# A nanobody against an ABM domain-containing protein from Heimdallarchaeota

A loop glutamine offers the main hydrogen-bonding point of this site, beside a hydrophobic patch where helix meets strand. The target is an ABM domain-containing protein from Candidatus Heimdallarchaeota archaeon LC_3, and the binder is a nanobody. All structures and binding outcomes here are computed predictions, not measurements.

Target sequence: MVHITISYSVEDYDKWNSTFNFHSETRKKAGCLSATVYVNPDDRNSLNILFEWDSKENFNKFLSNPELKEGMAKSGLTSQPTIKFWDLHKE

Starting nanobody: QVKLEESGGGLVQAGGSLRLSCAASERIFRINDMAWFRQAPGAEREFVAVIRARDGSTYYADSVKGRFTISRDNAKVTVYLQMNNLKREDTAVYFCAVQLFSIDYENPDFVAYWGQGTQVTVSS

The predicted pose of the binder on its target:
Amino acid sequence: MVHITISYSVEDYDKWNSTFNFHSETRKKAGCLSATVYVNPDDRNSLNILFEWDSKENFNKFLSNPELKEGMAKSGLTSQPTIKFWDLHKE
Amino acid sequence: QVKLEESGGGLVQAGGSLRLSCAASERIFRINDMAWFRQAPGAEREFVAVIRARDGSTYYADSVKGRFTISRDNAKVTVYLQMNNLKREDTAVYFCAVQLFSIDYENPDFVAYWGQGTQVTVSS
């Protein structure tokens, strides 16, 4: 299991949110275990999404998926996504 | 709706130079890393160079490092590949590419949009 944050901005949060939710089952089938969406309190169009994926390999494979590329083109991105990998810190 | 237009290819003598251009839409150009890949006959597409939108930093394949320079012109909304000291092994179709994600930029599977390609032929 890997923890991932993806941060980016969009033109219209409501349009993005509808598209994001529409693809929930596709992500789940690809290996996504959970997704938590955070928005900047001063700008709802600025997003930070915390994902859990079953593996880094499946996450990377999902990023190369042609259907995702089409969905991203339609989602109205206004910045390039920043992707970071994290470990859960305990203690 | 994303269109990438490459130009500047052609026939050139070994040791010569060419400058490739790739025009993109302003939005694509502004927010994405832009890259060049090439494909020689019978080979798979291979990474050549990338320039990052965020800070303008550049990375090159070892085979072209020191000979090729990728650059961008924000006013003309154009990415360039200056190719100097060309060798016969540089003969290929060169593709402009758009990178949506800032990971594994050398992997063609992560390219979001490809141009149509421009032929570069290096003669001895």
């Amino acid at each position: 299991m890997v923890h991932i944050t993806i941060s980016y901005s969009v033109e219209d949060y409501d349009k993005w949110n509808s598209t994001f939710n529409f693809h929930s089952e596709t992500r789940k089938k690809a290996g996504c275990l959970s997704a938590t969406v955070y928005v900047n309190p001063d700008d709802r169009n600025s997003l930070n999404i915390l994902f859990e994926w079953d593996s880094k390999e499946n996450f990377n494979k999902f990023l190369s998926n042609p259907e995702l590329k089409e969905g991203m083109a339609k989602s109205g991105l206004t910045s390039q996504p920043t992707i970071k990998f994290w470990d859960l810190h305990k203690e | 709706q994303v269109k990438l237009e490459e130009s500047g290819g052609g026939l050139v003598q070994a040791g010569g130079s060419l400058r490739l251009s790739c025009a993109a839409s302003e939005r694509i150009f502004r927010i994405n890393d832009m890259a060049w890949f090439r494909q020689a006959p019978g080979a798979e597409r291979e990474f050549v160079a990338v320039i990052r939108a965020r800070d303008g930093s550049t990375y090159y394949a070892d085979s072209v490092k020191g000979r090729f320079t990728i650059s961008r012109d924000n006013a003309k909304v154009t990415v360039y590949l200056q190719m100097n000291n060309l060798k016969r092994e540089d003969t290929a179709v060169y593709f402009c590419a758009v990178q949506l994600f800032s990971i594994d930029y050398e992997n063609p599977d992560f390219v979001a949009y490809w141009g149509q390609g421009t032929q570069v032929t290096v003669s001895s």

Numbering runs sequentially along each chain, without an antibody scheme. That glutamine is target Gln80, and the patch comprises Leu63, Leu68, Met72, Pro81 and Ile83. Each mutant is built on and compared with the reference, the best design so far, and its substitutions are kept only if it becomes the new reference.

## 1. Asp33Leu

Binder Asp33, in CDR1, hydrogen-bonds to target Gln80. With Asp33Leu installed, the nanobody is predicted to be an inferior binder. The mutant has no reliable placement on the target. Leucine's side chain cannot hydrogen-bond, which may matter beside a polar amide.

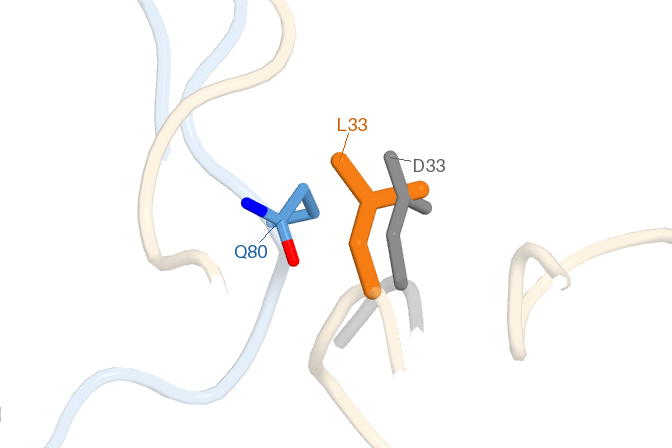
Asp33Leu near target Gln80, with the old side chain gray, the new one orange and target residues blue. Only one of the repeated predictions is pictured each time, with dashes for its possible hydrogen bonds; the text follows the consensus of the predictions, so the two can differ.

## 2. Arg27Gly

Arg27, also in CDR1, only grazes target Gly76 and Leu77. Grafting Arg27Gly onto the reference leaves its predicted grip about the same. Glycine makes no lasting contact, while binder Ser102 gains a main-chain hydrogen bond with target Pro81. The arginine seems to contribute little here.

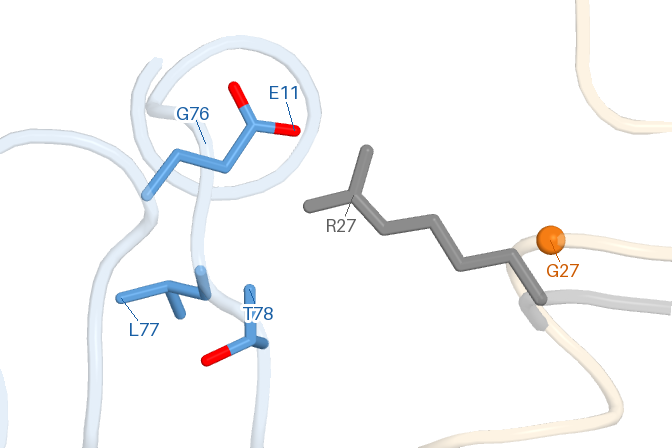
Arg27Gly with target Glu11, Gly76, Leu77 and Thr78.

## 3. Phe110Lys

Phe110, in CDR3, rests against the target's helical Asn60 and Leu63. Under Phe110Lys, the modelled interface becomes weaker. No dependable pose emerges, and a flexible, charged chain is probably a poor replacement for a ring covering a leucine.

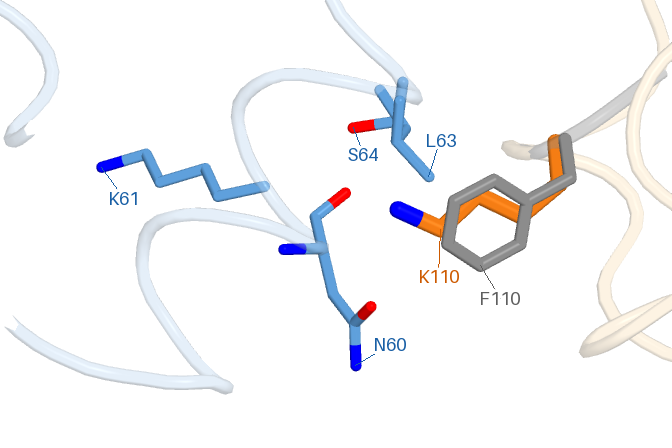
Phe110Lys laid onto the reference pose, with target Asn60, Lys61, Leu63 and Ser64.

## 4. Asp33Tyr

Tyrosine replaces the aspartate that bonds to target Gln80. Asp33Tyr is predicted to disfavor binding. The pose is again uncertain, so there are no contacts to interpret, but the failure of both leucine and tyrosine suggests a dislike of larger, greasier side chains.

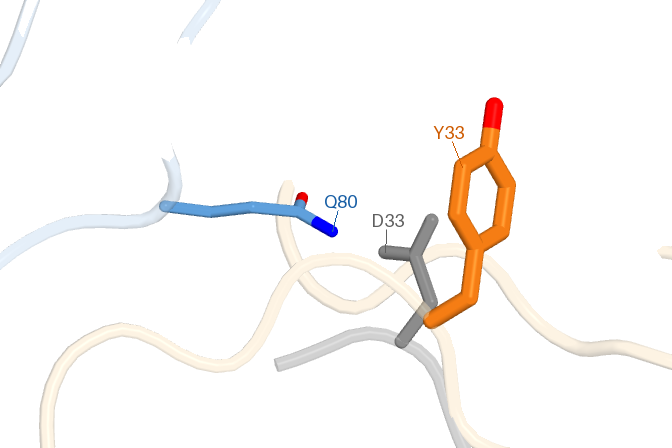
Asp33Tyr laid onto the reference pose, with target Gln80.

## 5. Phe101Trp

Phe101, in CDR3, sits in the target's hydrophobic patch, touching Leu63, Leu68, Met72, Pro81 and Ile83. Phe101Trp is expected to favor complex formation, and the mutant becomes the reference. Tryptophan keeps those contacts and hydrogen-bonds to the Leu63 backbone. The larger ring probably fills the patch better, while its NH supplies a donor that phenylalanine lacks.

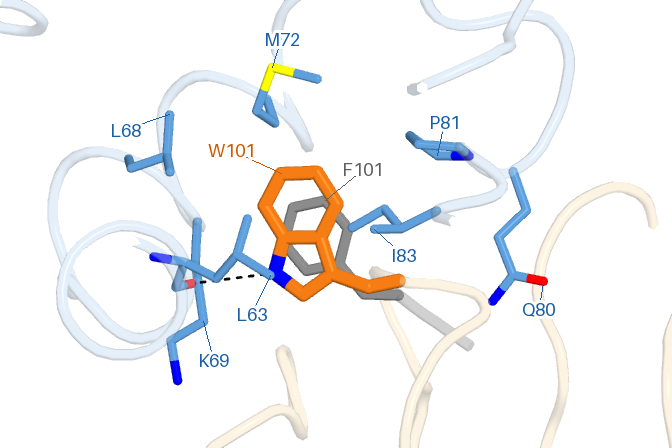
Phe101Trp among target Leu63, Leu68, Met72, Pro81 and Ile83.

## 6. Phe110Tyr

Binder Phe110 now lies against target Asn60, Leu63 and Ser64. With Phe110Tyr installed, the nanobody is predicted to be a superior binder, and this becomes the reference. Tyrosine still covers Asn60 and Leu63 and adds a hydrogen bond to Asn60, so a ring with a polar tip seems to suit this partly polar helix.

Other bonds shift too. Binder Ser102 pairs main chains with target Ile83, the backbone bonding to target Lys69 moves from Asp109 and Val111 to Ala112, and Trp101 loses its hydrogen bond in this model.

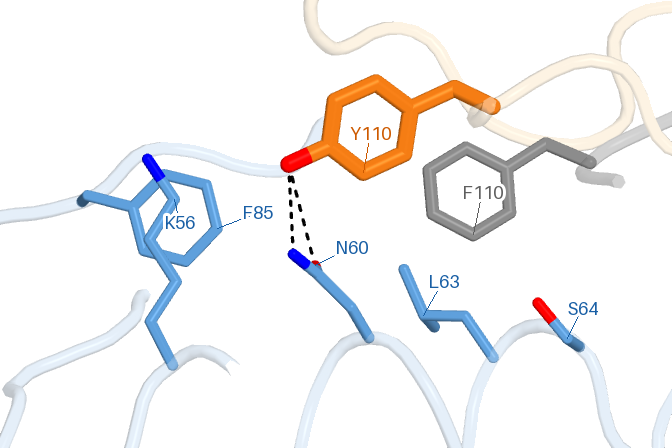
Phe110Tyr with target Asn60, Leu63 and Ser64.

## 7. Gln99Ile

Gln99, in CDR3, bonds to target Gln80 through its backbone. Grafting Gln99Ile onto the reference leaves the computed grip essentially unchanged, and it is not kept. Isoleucine has no stable target contact, while binder Leu100 gains packing on Met72 and Ile31 loses it on Leu77. The glutamine side chain appears dispensable.

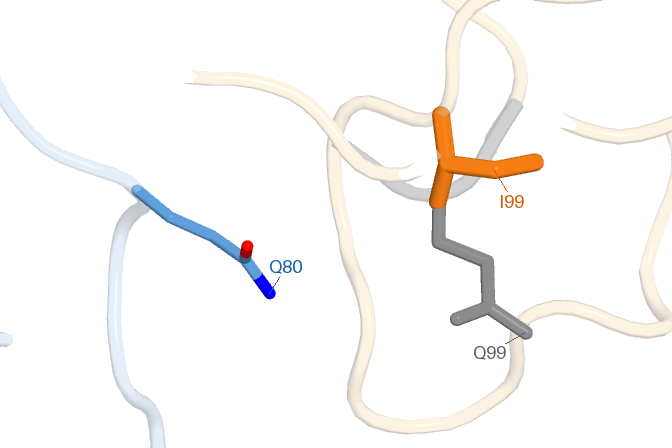
Gln99Ile near target Gln80.

## 8. Asn32Phe and Gln99Ile

Asn32, in CDR1, just brushes target Gln80, to which the Gln99 backbone bonds. Under Asn32Phe and Gln99Ile together, the predicted interface becomes stronger, and both enter the reference. Phe32 packs against target Leu77 as binder Ile31 leaves it, Ile99 keeps the backbone bond, and Arg27 bonds to the Leu77 backbone. Since Gln99Ile alone was neutral, the gain probably comes from the ring covering that leucine.

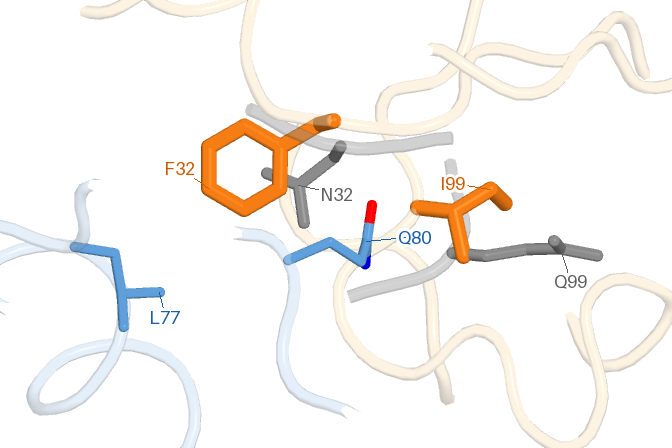
Asn32Phe and Gln99Ile with target Leu77 and Gln80.

## 9. Ala112Gln

Ala112, in CDR3, has no persistent target contact in this reference. Ala112Gln is predicted to favor binding and is carried forward. Glutamine hydrogen-bonds to the backbone of target Lys69, so the likely benefit is a polar side chain long enough to reach the helix.

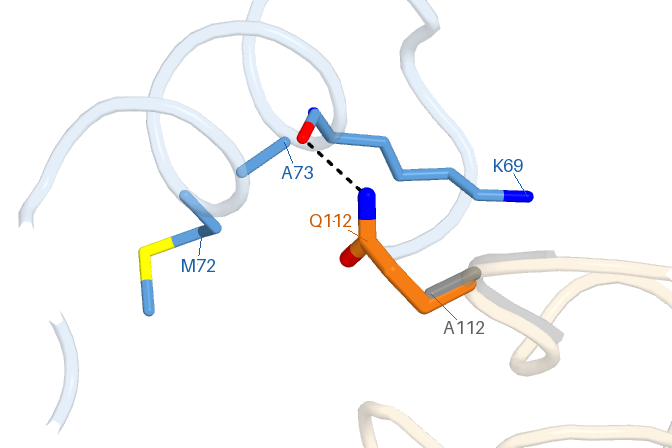
Ala112Gln with target Lys69, Met72 and Ala73.

## 10. Trp101Phe and Asp109Thr

Binder Trp101 fills the hydrophobic patch and here bonds to the target Leu63 backbone, while the backbone of Asp109, also in CDR3, bonds to target Lys69. Trp101Phe with Asp109Thr is expected to strongly disfavor complex formation. Phenylalanine loses the hydrogen bond along with Leu68 and Met72, though it reaches target Ile6, and Thr109 touches Asn60 instead of Lys69. Mutant 5 suggests that losing tryptophan contributes, but the threonine's share is unknown.

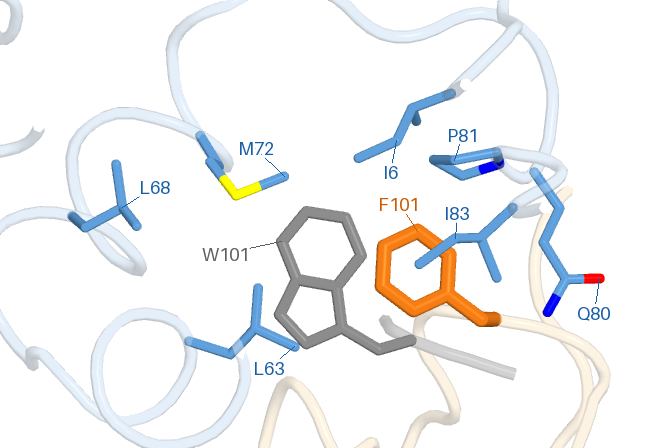
Trp101Phe with target Ile6, Leu63, Leu68, Met72, Pro81 and Ile83.

## 11. Tyr110Arg and Tyr113Gln

Binder Tyr110 covers target Leu63 and bonds to the Asn60 backbone, while Tyr113, in CDR3, skims target Ala73. With Tyr110Arg and Tyr113Gln installed, the nanobody is predicted to be a far inferior binder. Arginine still touches Leu63 and bonds to Asn60 and Ser64, while Gln113 holds no contact. Those bonds may not make up for the lost rings, though neither substitution can be blamed alone.

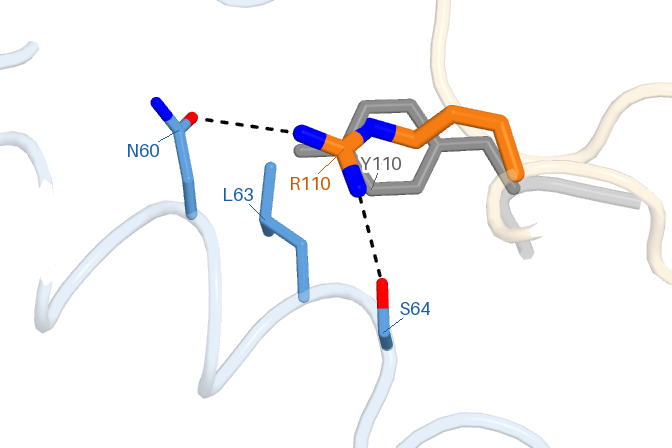
Tyr110Arg with target Asn60, Leu63 and Ser64.

## 12. Asp33Leu

Asp33 now bonds to target Gln80 through its backbone. Grafting Asp33Leu onto this reference greatly loosens its predicted grip. Leucine keeps that bond and packs on Gln80, but binder Arg27 loses its bond to Leu77, and Leu100 and Asp109 lose Lys69. A larger hydrophobic group may displace the surrounding loops.

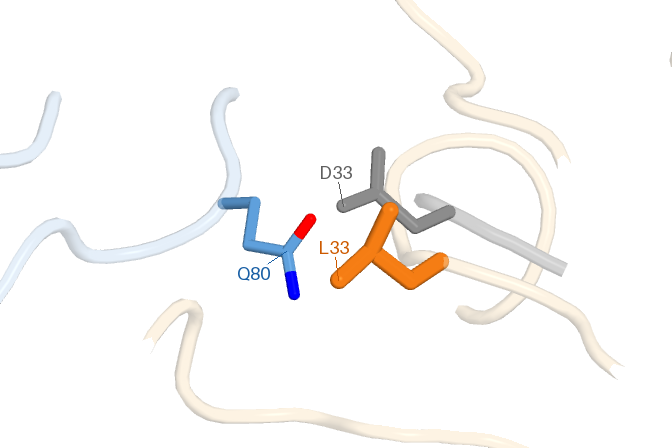
Asp33Leu beside target Gln80.

## 13. Tyr110Leu

Leucine replaces the tyrosine that meets target Asn60 and Leu63. Under Tyr110Leu, the computed interface becomes weaker. Leucine packs on Leu63 and Ser64 but makes no bond to Asn60, suggesting that hydrophobicity alone cannot match a flat ring with a hydroxyl.

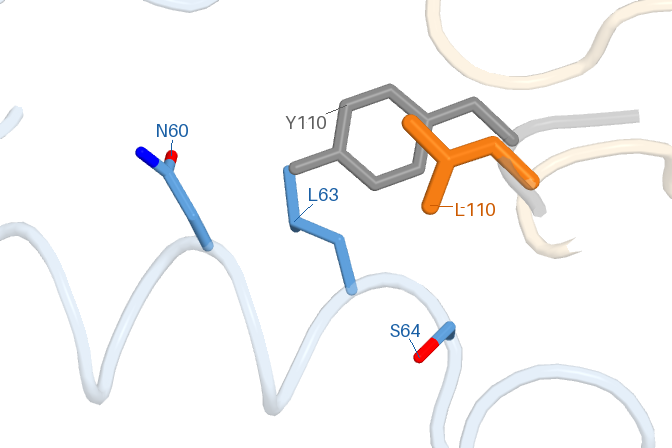
Tyr110Leu with target Asn60, Leu63 and Ser64.

## 14. Ser102Ala

Ser102, in CDR3, lies against target Gln80. Ser102Ala has a roughly neutral influence on predicted binding and is not adopted. Alanine touches Gln80 only lightly, and binder Ile103 loses target Phe85. The serine hydroxyl apparently adds little.

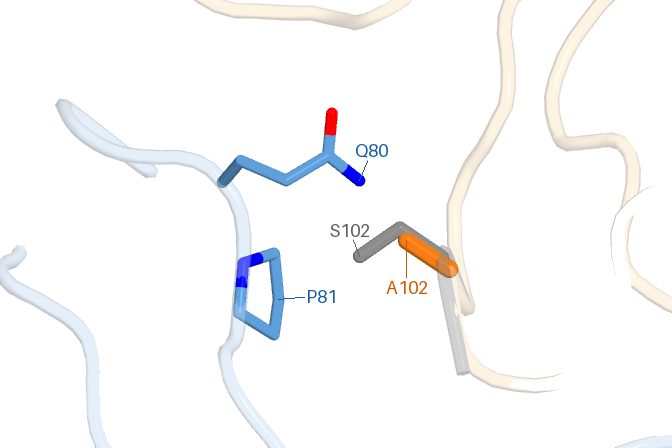
Ser102Ala with target Gln80 and Pro81.

## 15. Leu100Tyr

Leu100, in CDR3, packs on target Lys69 and Met72, and its backbone bonds to Gln80. Leu100Tyr is expected to strongly disfavor complex formation. Tyrosine keeps Met72 and the backbone bond but trades Lys69 for Leu77, while binder Asp33 and Ser102 lose Gln80. The ring is probably too long for the space that leucine fits.

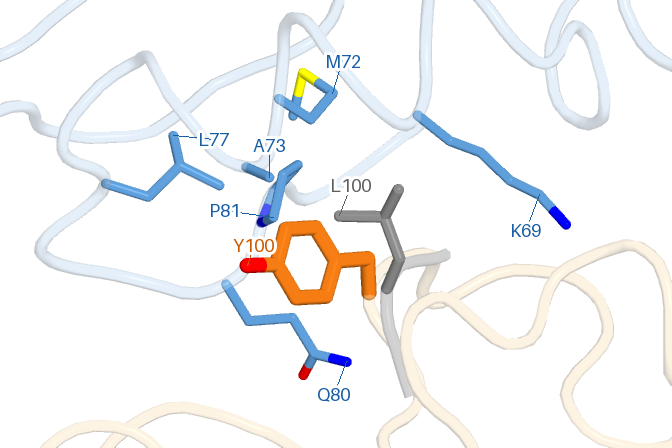
Leu100Tyr with target Lys69, Met72, Leu77 and Gln80.

## 16. Asp33Thr

Threonine replaces Asp33, whose backbone bonds to target Gln80. With Asp33Thr installed, the nanobody is predicted to be a roughly equivalent binder, so the reference stands. The backbone bond survives, and the negative charge appears unnecessary.

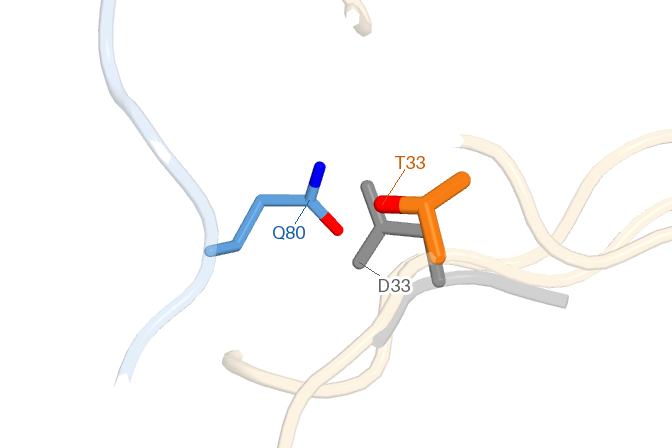
Asp33Thr beside target Gln80.

## 17. Asp33Ser

Serine takes the same position beside target Gln80. Grafting Asp33Ser onto the reference leaves its modelled grip much as it was, and aspartate stays. Serine keeps the backbone bond and adds a side-chain bond to Gln80 without evident benefit. Being small and polar seems to be enough here.

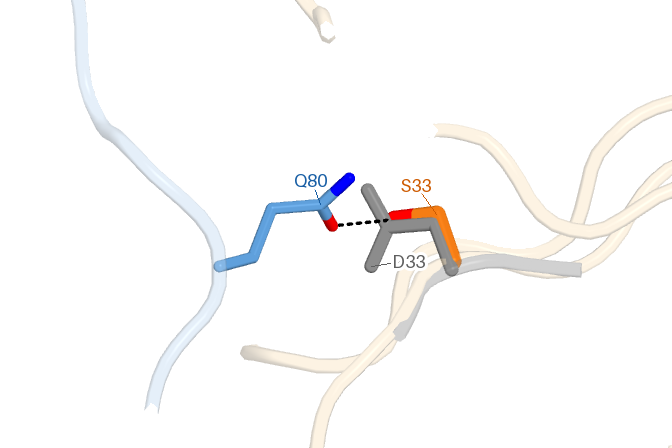
Asp33Ser beside target Gln80.

## 18. Phe32Ala

Binder Phe32 covers target Leu77. Under Phe32Ala, the predicted interface becomes much weaker. Alanine merely grazes Gln80, and although binder Ile28 and Ile31 move onto Leu77, Arg27 loses its bond there. The isoleucines apparently cannot stand in for the ring, which supports the reading of mutant 8.

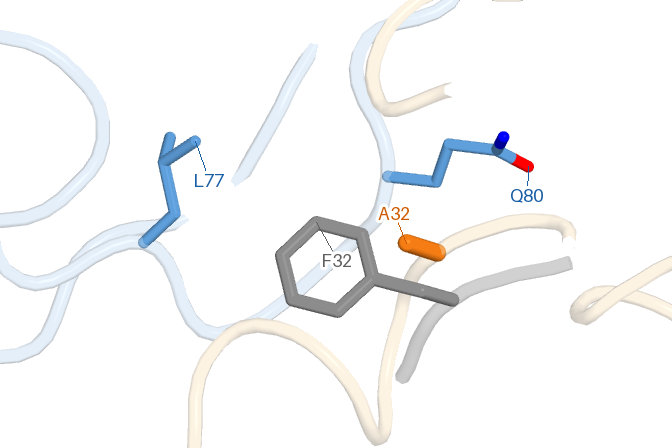
Phe32Ala with target Leu77 and Gln80.

## 19. Tyr113Lys

Binder Tyr113 has only marginal contact with target Ala73. Tyr113Lys is predicted to disfavor binding. Lysine makes no stable contact, and binder Asp33 loses its backbone bond to Gln80. The contacts do not clearly explain the result, though the tyrosine may support the shape of CDR3.

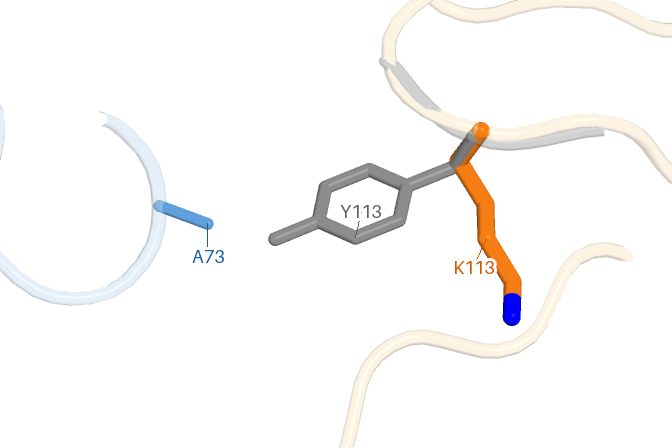
Tyr113Lys near target Ala73.

## What this target wants from a binder

The best design is mutant 9, carrying Asn32Phe, Gln99Ile, Phe101Trp, Phe110Tyr and Ala112Gln. It is predicted to bind far better than the starting nanobody, with a confidently modelled interface.

Final nanobody: QVKLEESGGGLVQAGGSLRLSCAASERIFRIFDMAWFRQAPGAEREFVAVIRARDGSTYYADSVKGRFTISRDNAKVTVYLQMNNLKREDTAVYFCAVILWSIDYENPDYVQYWGQGTQVTVSS

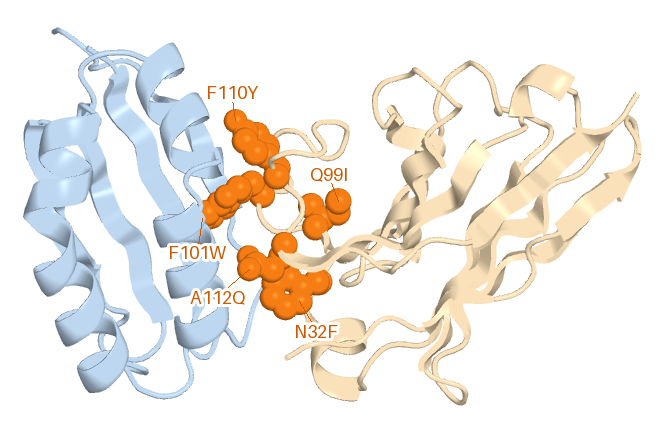
The final complex, with the target pale blue, the binder pale orange and side chains that differ from the start as orange spheres.

The predictions favor aromatic rings at three binder positions: tryptophan at 101 in the hydrophobic patch, tyrosine at 110 against target Asn60 and Leu63, and phenylalanine at 32 over target Leu77. They also favor leucine at 100 against Lys69 and Met72, and glutamine at 112 reaching the Lys69 backbone.

Much of the remaining interface uses the binder's main chain, with positions 33, 99 and 100 bonding to target Gln80, and 109 and 111 to Lys69. Position 33 does best with a small polar residue, whether aspartate, threonine or serine. Position 99 accepts glutamine or isoleucine, and 102 serine or alanine.

The predictions argue against leucine or tyrosine at 33, tyrosine at 100, alanine at 32, nonaromatic residues at 110 and lysine at 113. An added hydrogen bond is most promising where it leaves the hydrophobic packing intact.